Shaping an antibody against a Burkholderiaceae periplasmic protein

The target was a periplasmic protein from Burkholderiaceae, possibly just one domain of it, and the binder was an antibody Fv. All structures and outcomes here were computed, with binding changes reflecting how a structure prediction model rated each variant's interface.

Target: MIITFASQPPVYQGDVPSLTFAAFADGEHIACTISAEALEDHFGAASWREEDLQQAFESHRSSIEGAAEHVLSRVGGTSTSVMLRSGFFRFREARAQTSSSRA

Starting antibody: VH: EVQLVQSGAEVKKPGDSLKISCKGSGYIFILYHIGWVRQKPGKGLEWMGIINPENSGKRYSPSSLGQVSISVDKSISTAYLQWSSLKASDTAMYYCARGIEWGVKLNPDDDKDYWGQGTLVTVSS VL: QSVLTQPPSVSAAPGQKVTISCSGSNSNIGRSGVSWYQQLPETAPKLLIYENSYRPSGIPDRFSGSKSGTSATLGITGLQTGDEADYYCGTYDYSLDVYVFGTGTKVTVL

Modelled complex:
Amino acid sequence: MIITFASQPPVYQGDVPSLTFAAFADGEHIACTISAEALEDHFGAASWREEDLQQAFESHRSSIEGAAEHVLSRVGGTSTSVMLRSGFFRFREARAQTSSSRA
Amino acid sequence: EVQLVQSGAEVKKPGDSLKISCKGSGYIFILYHIGWVRQKPGKGLEWMGIINPENSGKRYSPSSLGQVSISVDKSISTAYLQWSSLKASDTAMYYCARGIEWGVKLNPDDDKDYWGQGTLVTVSS
Amino acid sequence: QSVLTQPPSVSAAPGQKVTISCSGSNSNIGRSGVSWYQQLPETAPKLLIYENSYRPSGIPDRFSGSKSGTSATLGITGLQTGDEADYYCGTYDYSLDVYVFGTGTKVTVL
């Protein structure tokens, strides 16, 4: 499976603040979404304002796209949407950077 | 269909070891965290801990840290909760869960949590 | 002391409305999406509300959720005898770095 991402800025969704960006799995379009909470908690967004979310996304684009690619490679040939929430990230990076849990 | 199926009820004595299981099916196991929740008789829900099955990254509540061990065998899509020495105060119903906030959302309609049926553990002398 | 505090019980006649409060802090309700769970007698909990106000598929619209500041509220309208259960709020706490449940509220239908 070949996974690529559009280079355009992500699209802001105001109702449950998030950013949507496009992925292509073997040419099929997939809508990827990352929540504002995840951007603030794991990617340095200064607030949930659209400008701050966009800045956090662009500053960490390769990491966010890498996370989406990882999920899409596991799902296999499904042309659906993927939403990355804060809970998905909480123990992936902390596990890689620290020893056992904080206690 | 997504299911979490837990091992059967246990009757144990203080000091016994125990390992209970939670087998997930109908979904890609490594993409979702599994949490453990206990409920002592007549009491509320108490979150015990959570594990990322892909890399075994985990977090315990303060009351569970050092008291139990959470693990997975991702080759059989199974999570475990384990005690080396049970106490009478460990008598409780134990649930595993795939919480909606504890993983990725793969489709717009994927808006449910999933809970195992529970494992009753009774520890008495 | 509990991180998320709920009233221990509420009661109302069939057809009436009840509300259940969940009091937390800036490290939990003030920052994280709030979920609500129903636990019928001798059953596993079931998600009623997630991300403050969204209902999973199959949950009737007489269940509603909201939050203001560090407090969240579950509303149940058209109360039915089948709603007699324990109700819990839940959310992630960024200070403790764990998930937390509220103290629970028993709903009694009179």
């Amino acid at each position: 499976m070949i996974i690529t991402f559009a280079s355009q800025p992500p699209v802001y969704q105001g109702d449950v603040p998030s950013l949507t960006f496009a992925a292509f799995a073997d040419g099929e379009h997939i809508a990827c979404t990352i929540s504002a909470e995840a951007l603030e908690d794991h990617f340095g967004a200064a607030s949930w304002r659209e400008e701050d979310l966009q800045q956090a996304f662009e500053s960490h684009r390769s990491s966010i796209e890498g996370a989406a690619e990882h999920v899409l490679s596991r799902v296999g040939g499904t042309s659906t949407s993927v939403m990355l929430r804060s809970g998905f990230f909480r123990f992936r990076e902390a596990r890689a950077q620290t020893s056992s849990s904080r206690a | 269909e997504v299911q979490l199926v837990q091992s059967g009820a246990e009757v144990k004595k203080p000091g016994d070891s125990l390992k209970i299981s939670c087998k997930g099916s109908g979904y890609i196991f490594i993409l979702y965290h599994i949490g453990w929740v206990r409920q002592k008789p007549g009491k509320g829900l108490e979150w015990m801990g959570i594990i990322n099955p892909e890399n075994s990254g985990k977090r315990y509540s303060p009351s569970s840290l050092g008291q139990v061990s959470i693990s997975v065998d991702k080759s059989i899509s199974t999570a475990y909760l384990q005690w080396s020495s049970l106490k009478a105060s460990d008598t409780a119903m134990y649930y595993c869960a795939r919480g909606i906030e504890w993983g990725v959302k793969l489709n717009p309609d994927d808006d449910k949590d999933y809970w195992g049926q529970g494992t009753l553990v009774t520890v008495s002398s | 002391q509990s991180v998320l505090t709920q009233p221990p019980s509420v009661s109302a006649a069939p057809g009436q409305k009840v509300t259940i409060s969940c009091s937390g802090s800036n490290s939990n309700i003030g920052r994280s999406g709030v979920s609500w769970y129903q636990q019928l007698p001798e059953t596993a909990p079931k998600l009623l509300i997630y991300e403050n106000s969204y209902r999973p598929s199959g949950i009737p619209d007489r269940f509603s959720g909201s939050k203001s500041g560090t407090s969240a509220t579950l509303g149940i309208t058209g109360l039915q005898t089948g709603d007699e259960a324990d109700y819990y709020c839940g959310t992630y706490d960024y200070s403790l770095d764990v998930y937390v449940f509220g103290t629970g509220t028993k709903v009694t239908v009179l």

The site took in a helix bearing His70, Val71, Arg74 and Val75, a strand from Ser81 to Leu84, and the stretch from Arg85 to Glu93, with Asp15, Val16, Glu37, Asp41 and Trp48 also contributing. Numbering runs sequentially along each chain. Antibody residues are marked VH or VL, and unmarked residues are the target's. Each design was built on the best so far, the incumbent, and compared with it.

The first design combined VH N55D, E101D and K105S, and the modelled interface held level. In CDR-H3, VH Ser105 kept the lysine's backbone hydrogen bond to Met83 and replaced a like-charge approach to Arg85 with a hydrogen bond. VL Arg31, however, lost its salt bridge to Asp41. The starting antibody remained the incumbent.

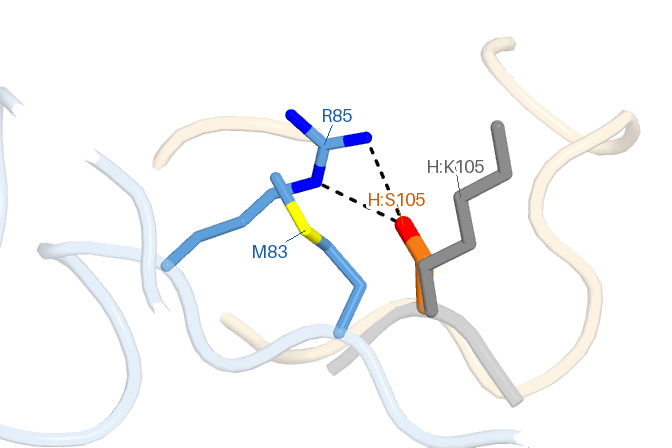
VH K105S beside Met83 and Arg85, with the old side chain gray, the new one orange and target residues blue. Dashes in these pictures mark polar contacts in a single prediction; the discussion ignores those that don't recur across predictions.

With VH N52L and E54G in CDR-H2, the modelled interface deteriorated. VH Glu54 had hydrogen-bonded to His70 and formed salt bridges with Arg74 and Arg92, all of which glycine gave up. VH Leu52 only grazed the target, so the missing acid was the likelier cause.

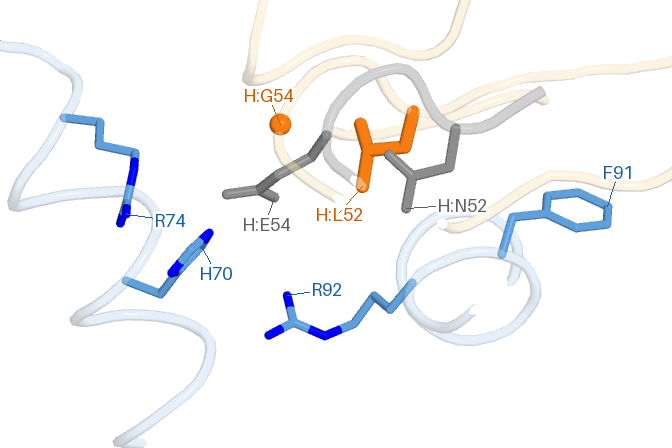
VH E54G and N52L near His70, Arg74, Phe91 and Arg92.

VH N55D and K105S returned alongside VL Y94K, and the modelled interface improved. In CDR-L3, the tyrosine's hydrogen bonds to Glu37, Ser86 and Arg90 gave way to a lysine salt bridge with Asp41. VH Asp55 now lay against Arg92 and hydrogen-bonded to the Glu93 backbone. Comparison with the first design pointed to a lysine suiting this acidic patch, although VH 101 also differed. All three mutations were kept.

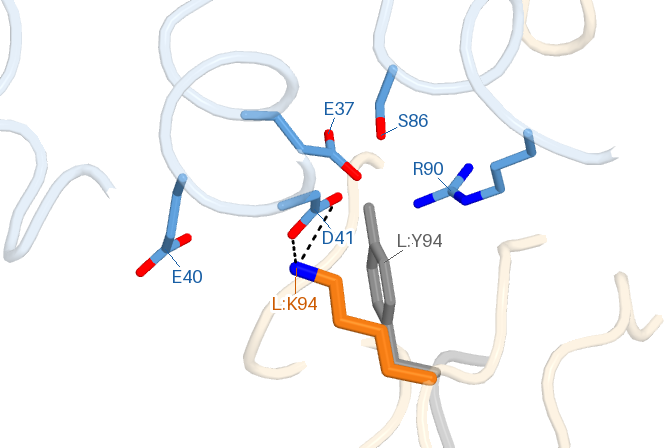
VL Y94K among Glu37, Glu40, Asp41, Ser86 and Arg90.

Next came VH R59K and I100A with VL S32E, and the modelled interface deteriorated sharply. VL Glu32 gained a salt bridge to Arg90 but brought negative charge close to Glu37 and Asp41, a probable source of repulsion. VH Ala100 also lost most of the isoleucine's contact with Arg85, and VH Lys59 no longer reached Gln97.

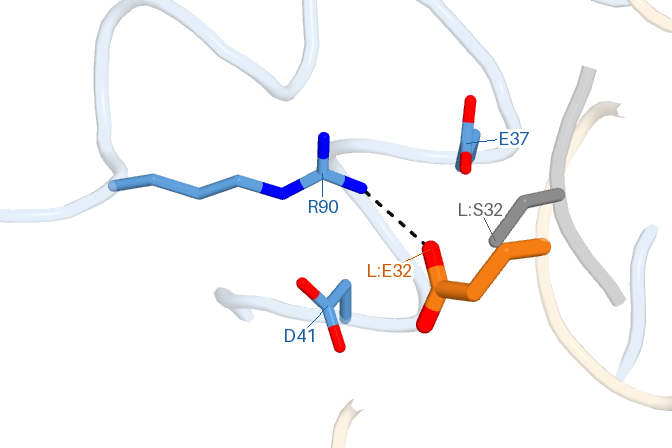
VL S32E beside Glu37, Asp41 and Arg90.

VH H33Y, I100T, G103D and S105P together caused a large deterioration in the modelled interface. VH Asp103 found salt bridges to Arg74 and Arg92, and VH Tyr33 bonded to the target backbone. But proline has no amide hydrogen, and the backbone bond from VH 105 to Met83 vanished. That loss, with CDR-H1 losing its hold on Val71 and Val75, may have outweighed the gains.

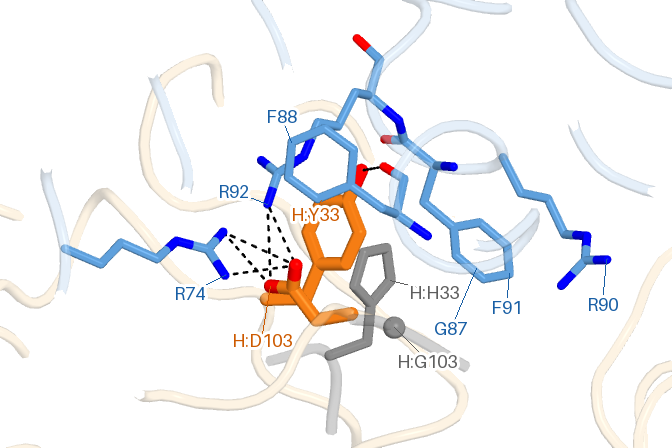
VH H33Y and G103D amid Arg74, Gly87, Phe88, Arg90, Phe91 and Arg92.

Pairing VH G103M with VL D97N made the modelled interface deteriorate. Where glycine had made little contact, methionine pressed against Gly87 and Phe88 and gained a backbone bond to Arg85. The pose shifted, though, and VH Leu31 left Val71, suggesting that the extra bulk was hard to accommodate. VL Asn97 made no lasting contact.

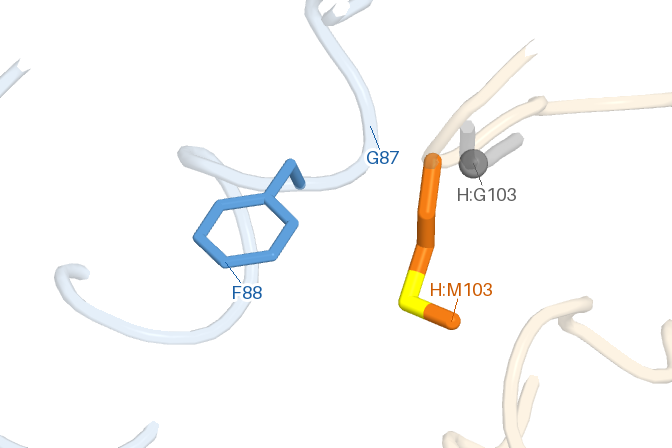
VH G103M next to Gly87 and Phe88.

The modelled interface also deteriorated under VH L31D, D55E and G103T with VL Y54F. VH Asp31 lost the leucine's hydrophobic contact with Val71. The longer VH Glu55 stayed near Glu93's negative charge but lost the hydrogen bond to its backbone, while VL Phe54 lacked the hydroxyl that had bonded to the Asp15 backbone. Any of these could have mattered.

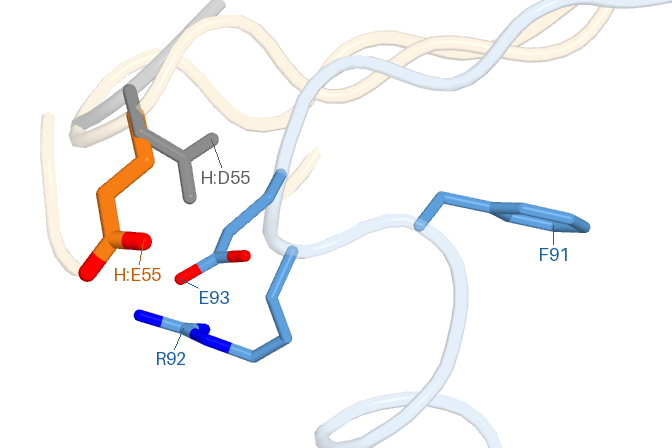
VH D55E near Phe91, Arg92 and Glu93.

After VH E101D and W102F in CDR-H3, the modelled interface improved. Both original residues had only skimmed the target. Now VH Asp101 formed a salt bridge with Arg90, VH Phe102 rested on Arg85 and made a backbone bond with Gly87, and VH Gly103 bonded to the Arg85 backbone. The smaller side chains seemed to let the loop settle closer, and this design became the incumbent.

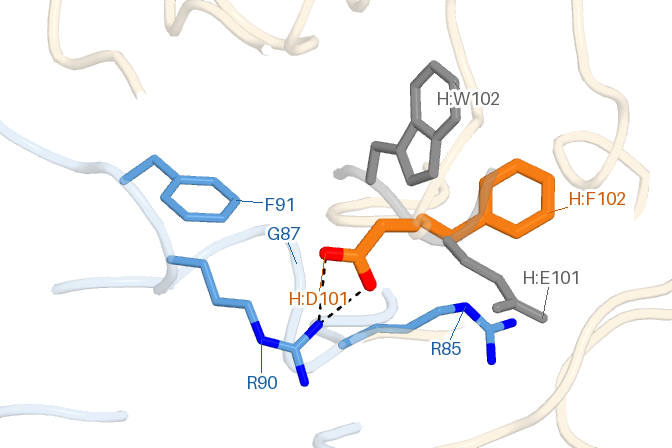
VH W102F and E101D with Arg85, Gly87, Arg90 and Phe91.

The reversal VH F102W, made with VH N107D, brought a steep deterioration in the modelled interface. Tryptophan lost the Arg85 contact and Gly87 bond, and VH Gly103 lost its backbone bond too. VH 107 was peripheral in either form, so the larger ring was the leading suspect.

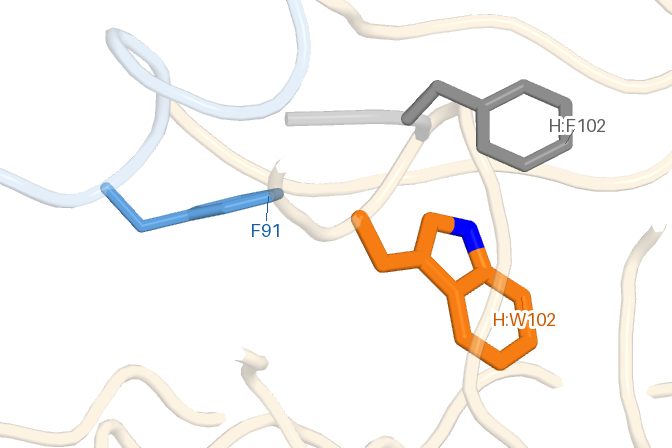
VH F102W near Phe91, with the old binder laid onto the new pose.

VH L31P and I50F followed, and the modelled interface deteriorated badly. In CDR-H1, VH Leu31 had covered Val71 and Arg74, whereas proline merely brushed Val75. VH Phe50 met Phe91 as isoleucine had, which made the lost helix contact the more evident explanation.

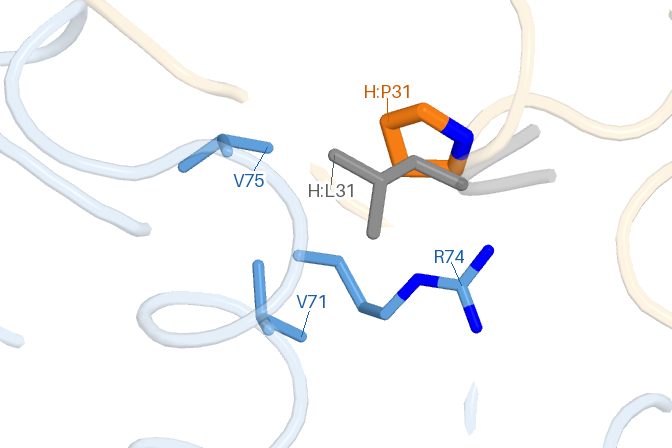
VH L31P beside Val71, Arg74 and Val75.

Combining VH I30T with VL G33Y, Y92L and D97E improved the modelled interface. In CDR-L1, VL Tyr33 laid a ring against Glu37 and Trp48, where glycine had offered only a backbone bond to Glu37. VL Leu92 kept contact with Arg90, VL Glu97 gave up a salt bridge to Arg95, and VH Thr30 stayed marginal. The added aromatic surface was a plausible contributor, but was never tested alone. All four were carried forward.

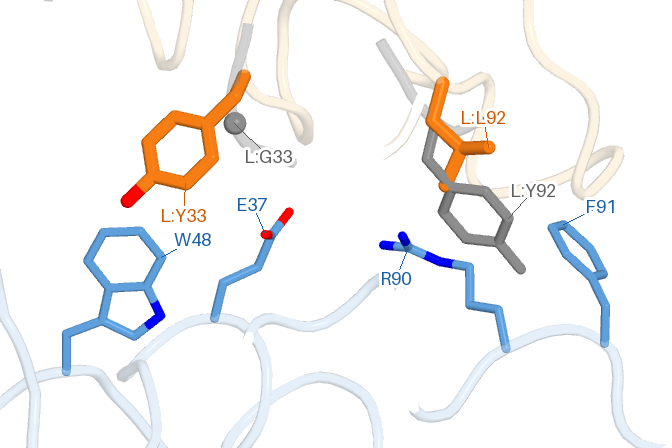
VL G33Y and Y92L with Glu37, Trp48, Arg90 and Phe91.

VH E54S, G57R and D111E with VL E97L led to a severe deterioration of the modelled interface. No reliable pose emerged, so new contacts could not explain it. The mutations did remove VH Glu54's salt bridge partner role with Arg74, add positive charge near Arg92, and lengthen the acid at VH 111 that had paired with Arg85.

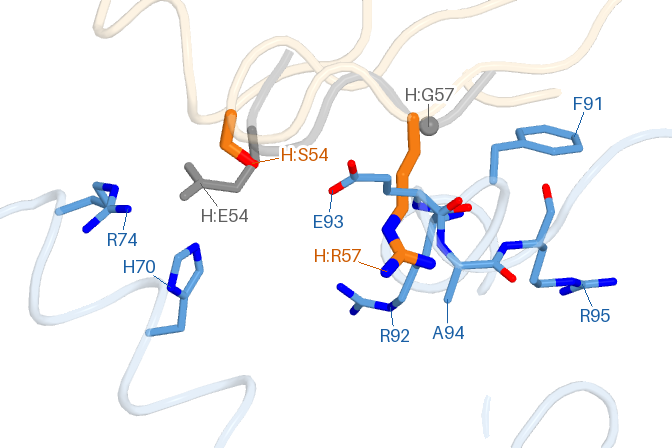
VH G57R and E54S laid onto the earlier pose, near His70, Arg74 and Phe91 through Arg95.

With VH F102M and L106F plus VL Y50R and E51P, the modelled interface was essentially unchanged. VH Met102 preserved phenylalanine's contacts, and VH Phe106 spread from Val75 onto Val71, Ser79 and Val82. That wider coverage may have offset losing the salt bridge between VL Glu51 and Arg85. The incumbent stayed.

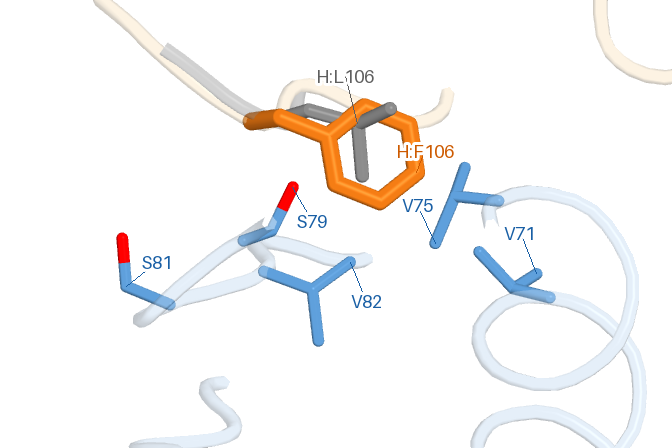
VH L106F against Val71, Val75, Ser79, Ser81 and Val82.

VH T30I and G57E with VL Y54H made the modelled interface deteriorate greatly. VH Ile30 gained contact with Arg74, but VL His54 lost the tyrosine's hold on Asp15 and Val16. VH Glu57 only grazed Phe91, and VH Leu31 came off Val71. The contacts did not single out one cause.

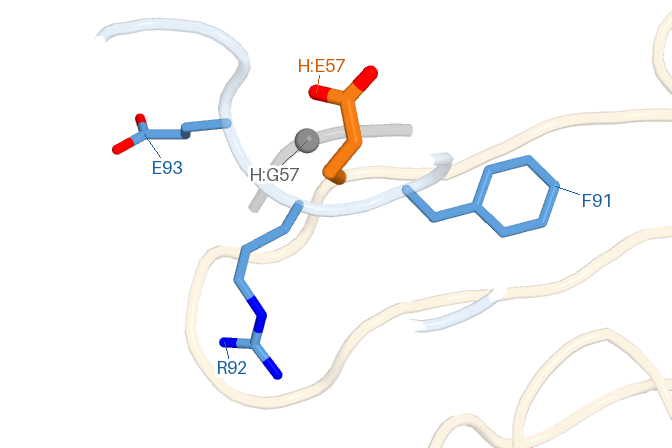
VH G57E near Phe91, Arg92 and Glu93.

Under VH D101L and VL L92M, the modelled interface deteriorated. VL Met92 added contact with Phe91, but VH Leu101 could not form the Arg90 salt bridge. It took over the Gly87 backbone bond from VH Phe102, and VH Gly103 lost its bond to Arg85, suggesting that the aspartate had helped keep the loop in register.

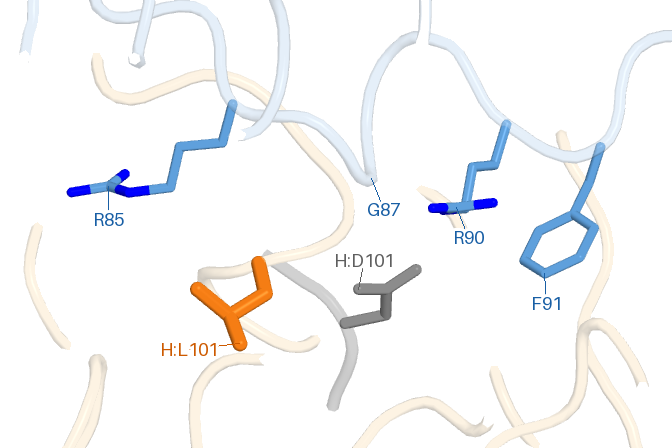
VH D101L among Arg85, Gly87, Arg90 and Phe91.

The best design overall carried VH I30T, N55D, E101D, W102F and K105S with VL G33Y, Y92L, Y94K and D97E. Its modelled interface was confidently predicted and far better than the starting one.

Final antibody: VH: EVQLVQSGAEVKKPGDSLKISCKGSGYIFTLYHIGWVRQKPGKGLEWMGIINPEDSGKRYSPSSLGQVSISVDKSISTAYLQWSSLKASDTAMYYCARGIDFGVSLNPDDDKDYWGQGTLVTVSS VL: QSVLTQPPSVSAAPGQKVTISCSGSNSNIGRSYVSWYQQLPETAPKLLIYENSYRPSGIPDRFSGSKSGTSATLGITGLQTGDEADYYCGTLDKSLEVYVFGTGTKVTVL

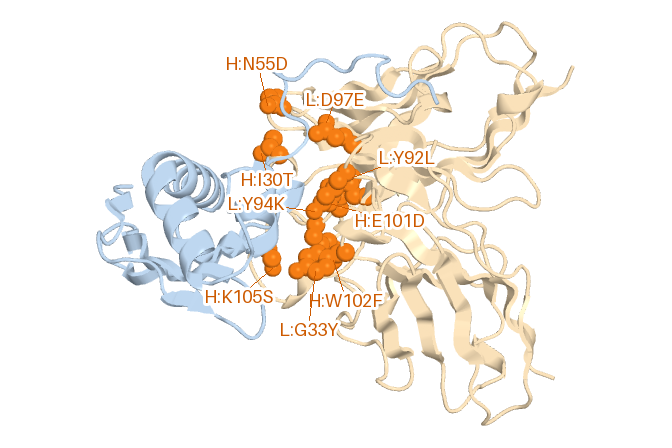
The final complex, with the target pale blue, the binder pale orange and side chains that differ from the start as orange spheres.

For this target, the predictions favored a CDR-H3 bonded to the backbone of Met83, Arg85 and Gly87, using aspartate at VH 101, phenylalanine or perhaps methionine at VH 102, glycine at VH 103 and serine at VH 105. They favored acids facing the arginines, with VH Glu54 at Arg74 and VH Asp101 at Arg90, and VL Lys94 facing Glu37 and Asp41. Hydrophobic side chains at VH 31, 104 and 106 covered Val71 and Val75, while tyrosines at VL 33 and 54 reached Trp48 and Val16.

Since mutations always came in groups, the cautions are inferences. The predictions argued against an acid at VL 32, tryptophan at VH 102, proline at VH 31 or 105, replacing the glycines at VH 57 and 103, and giving up VH Glu54 or VL Tyr54.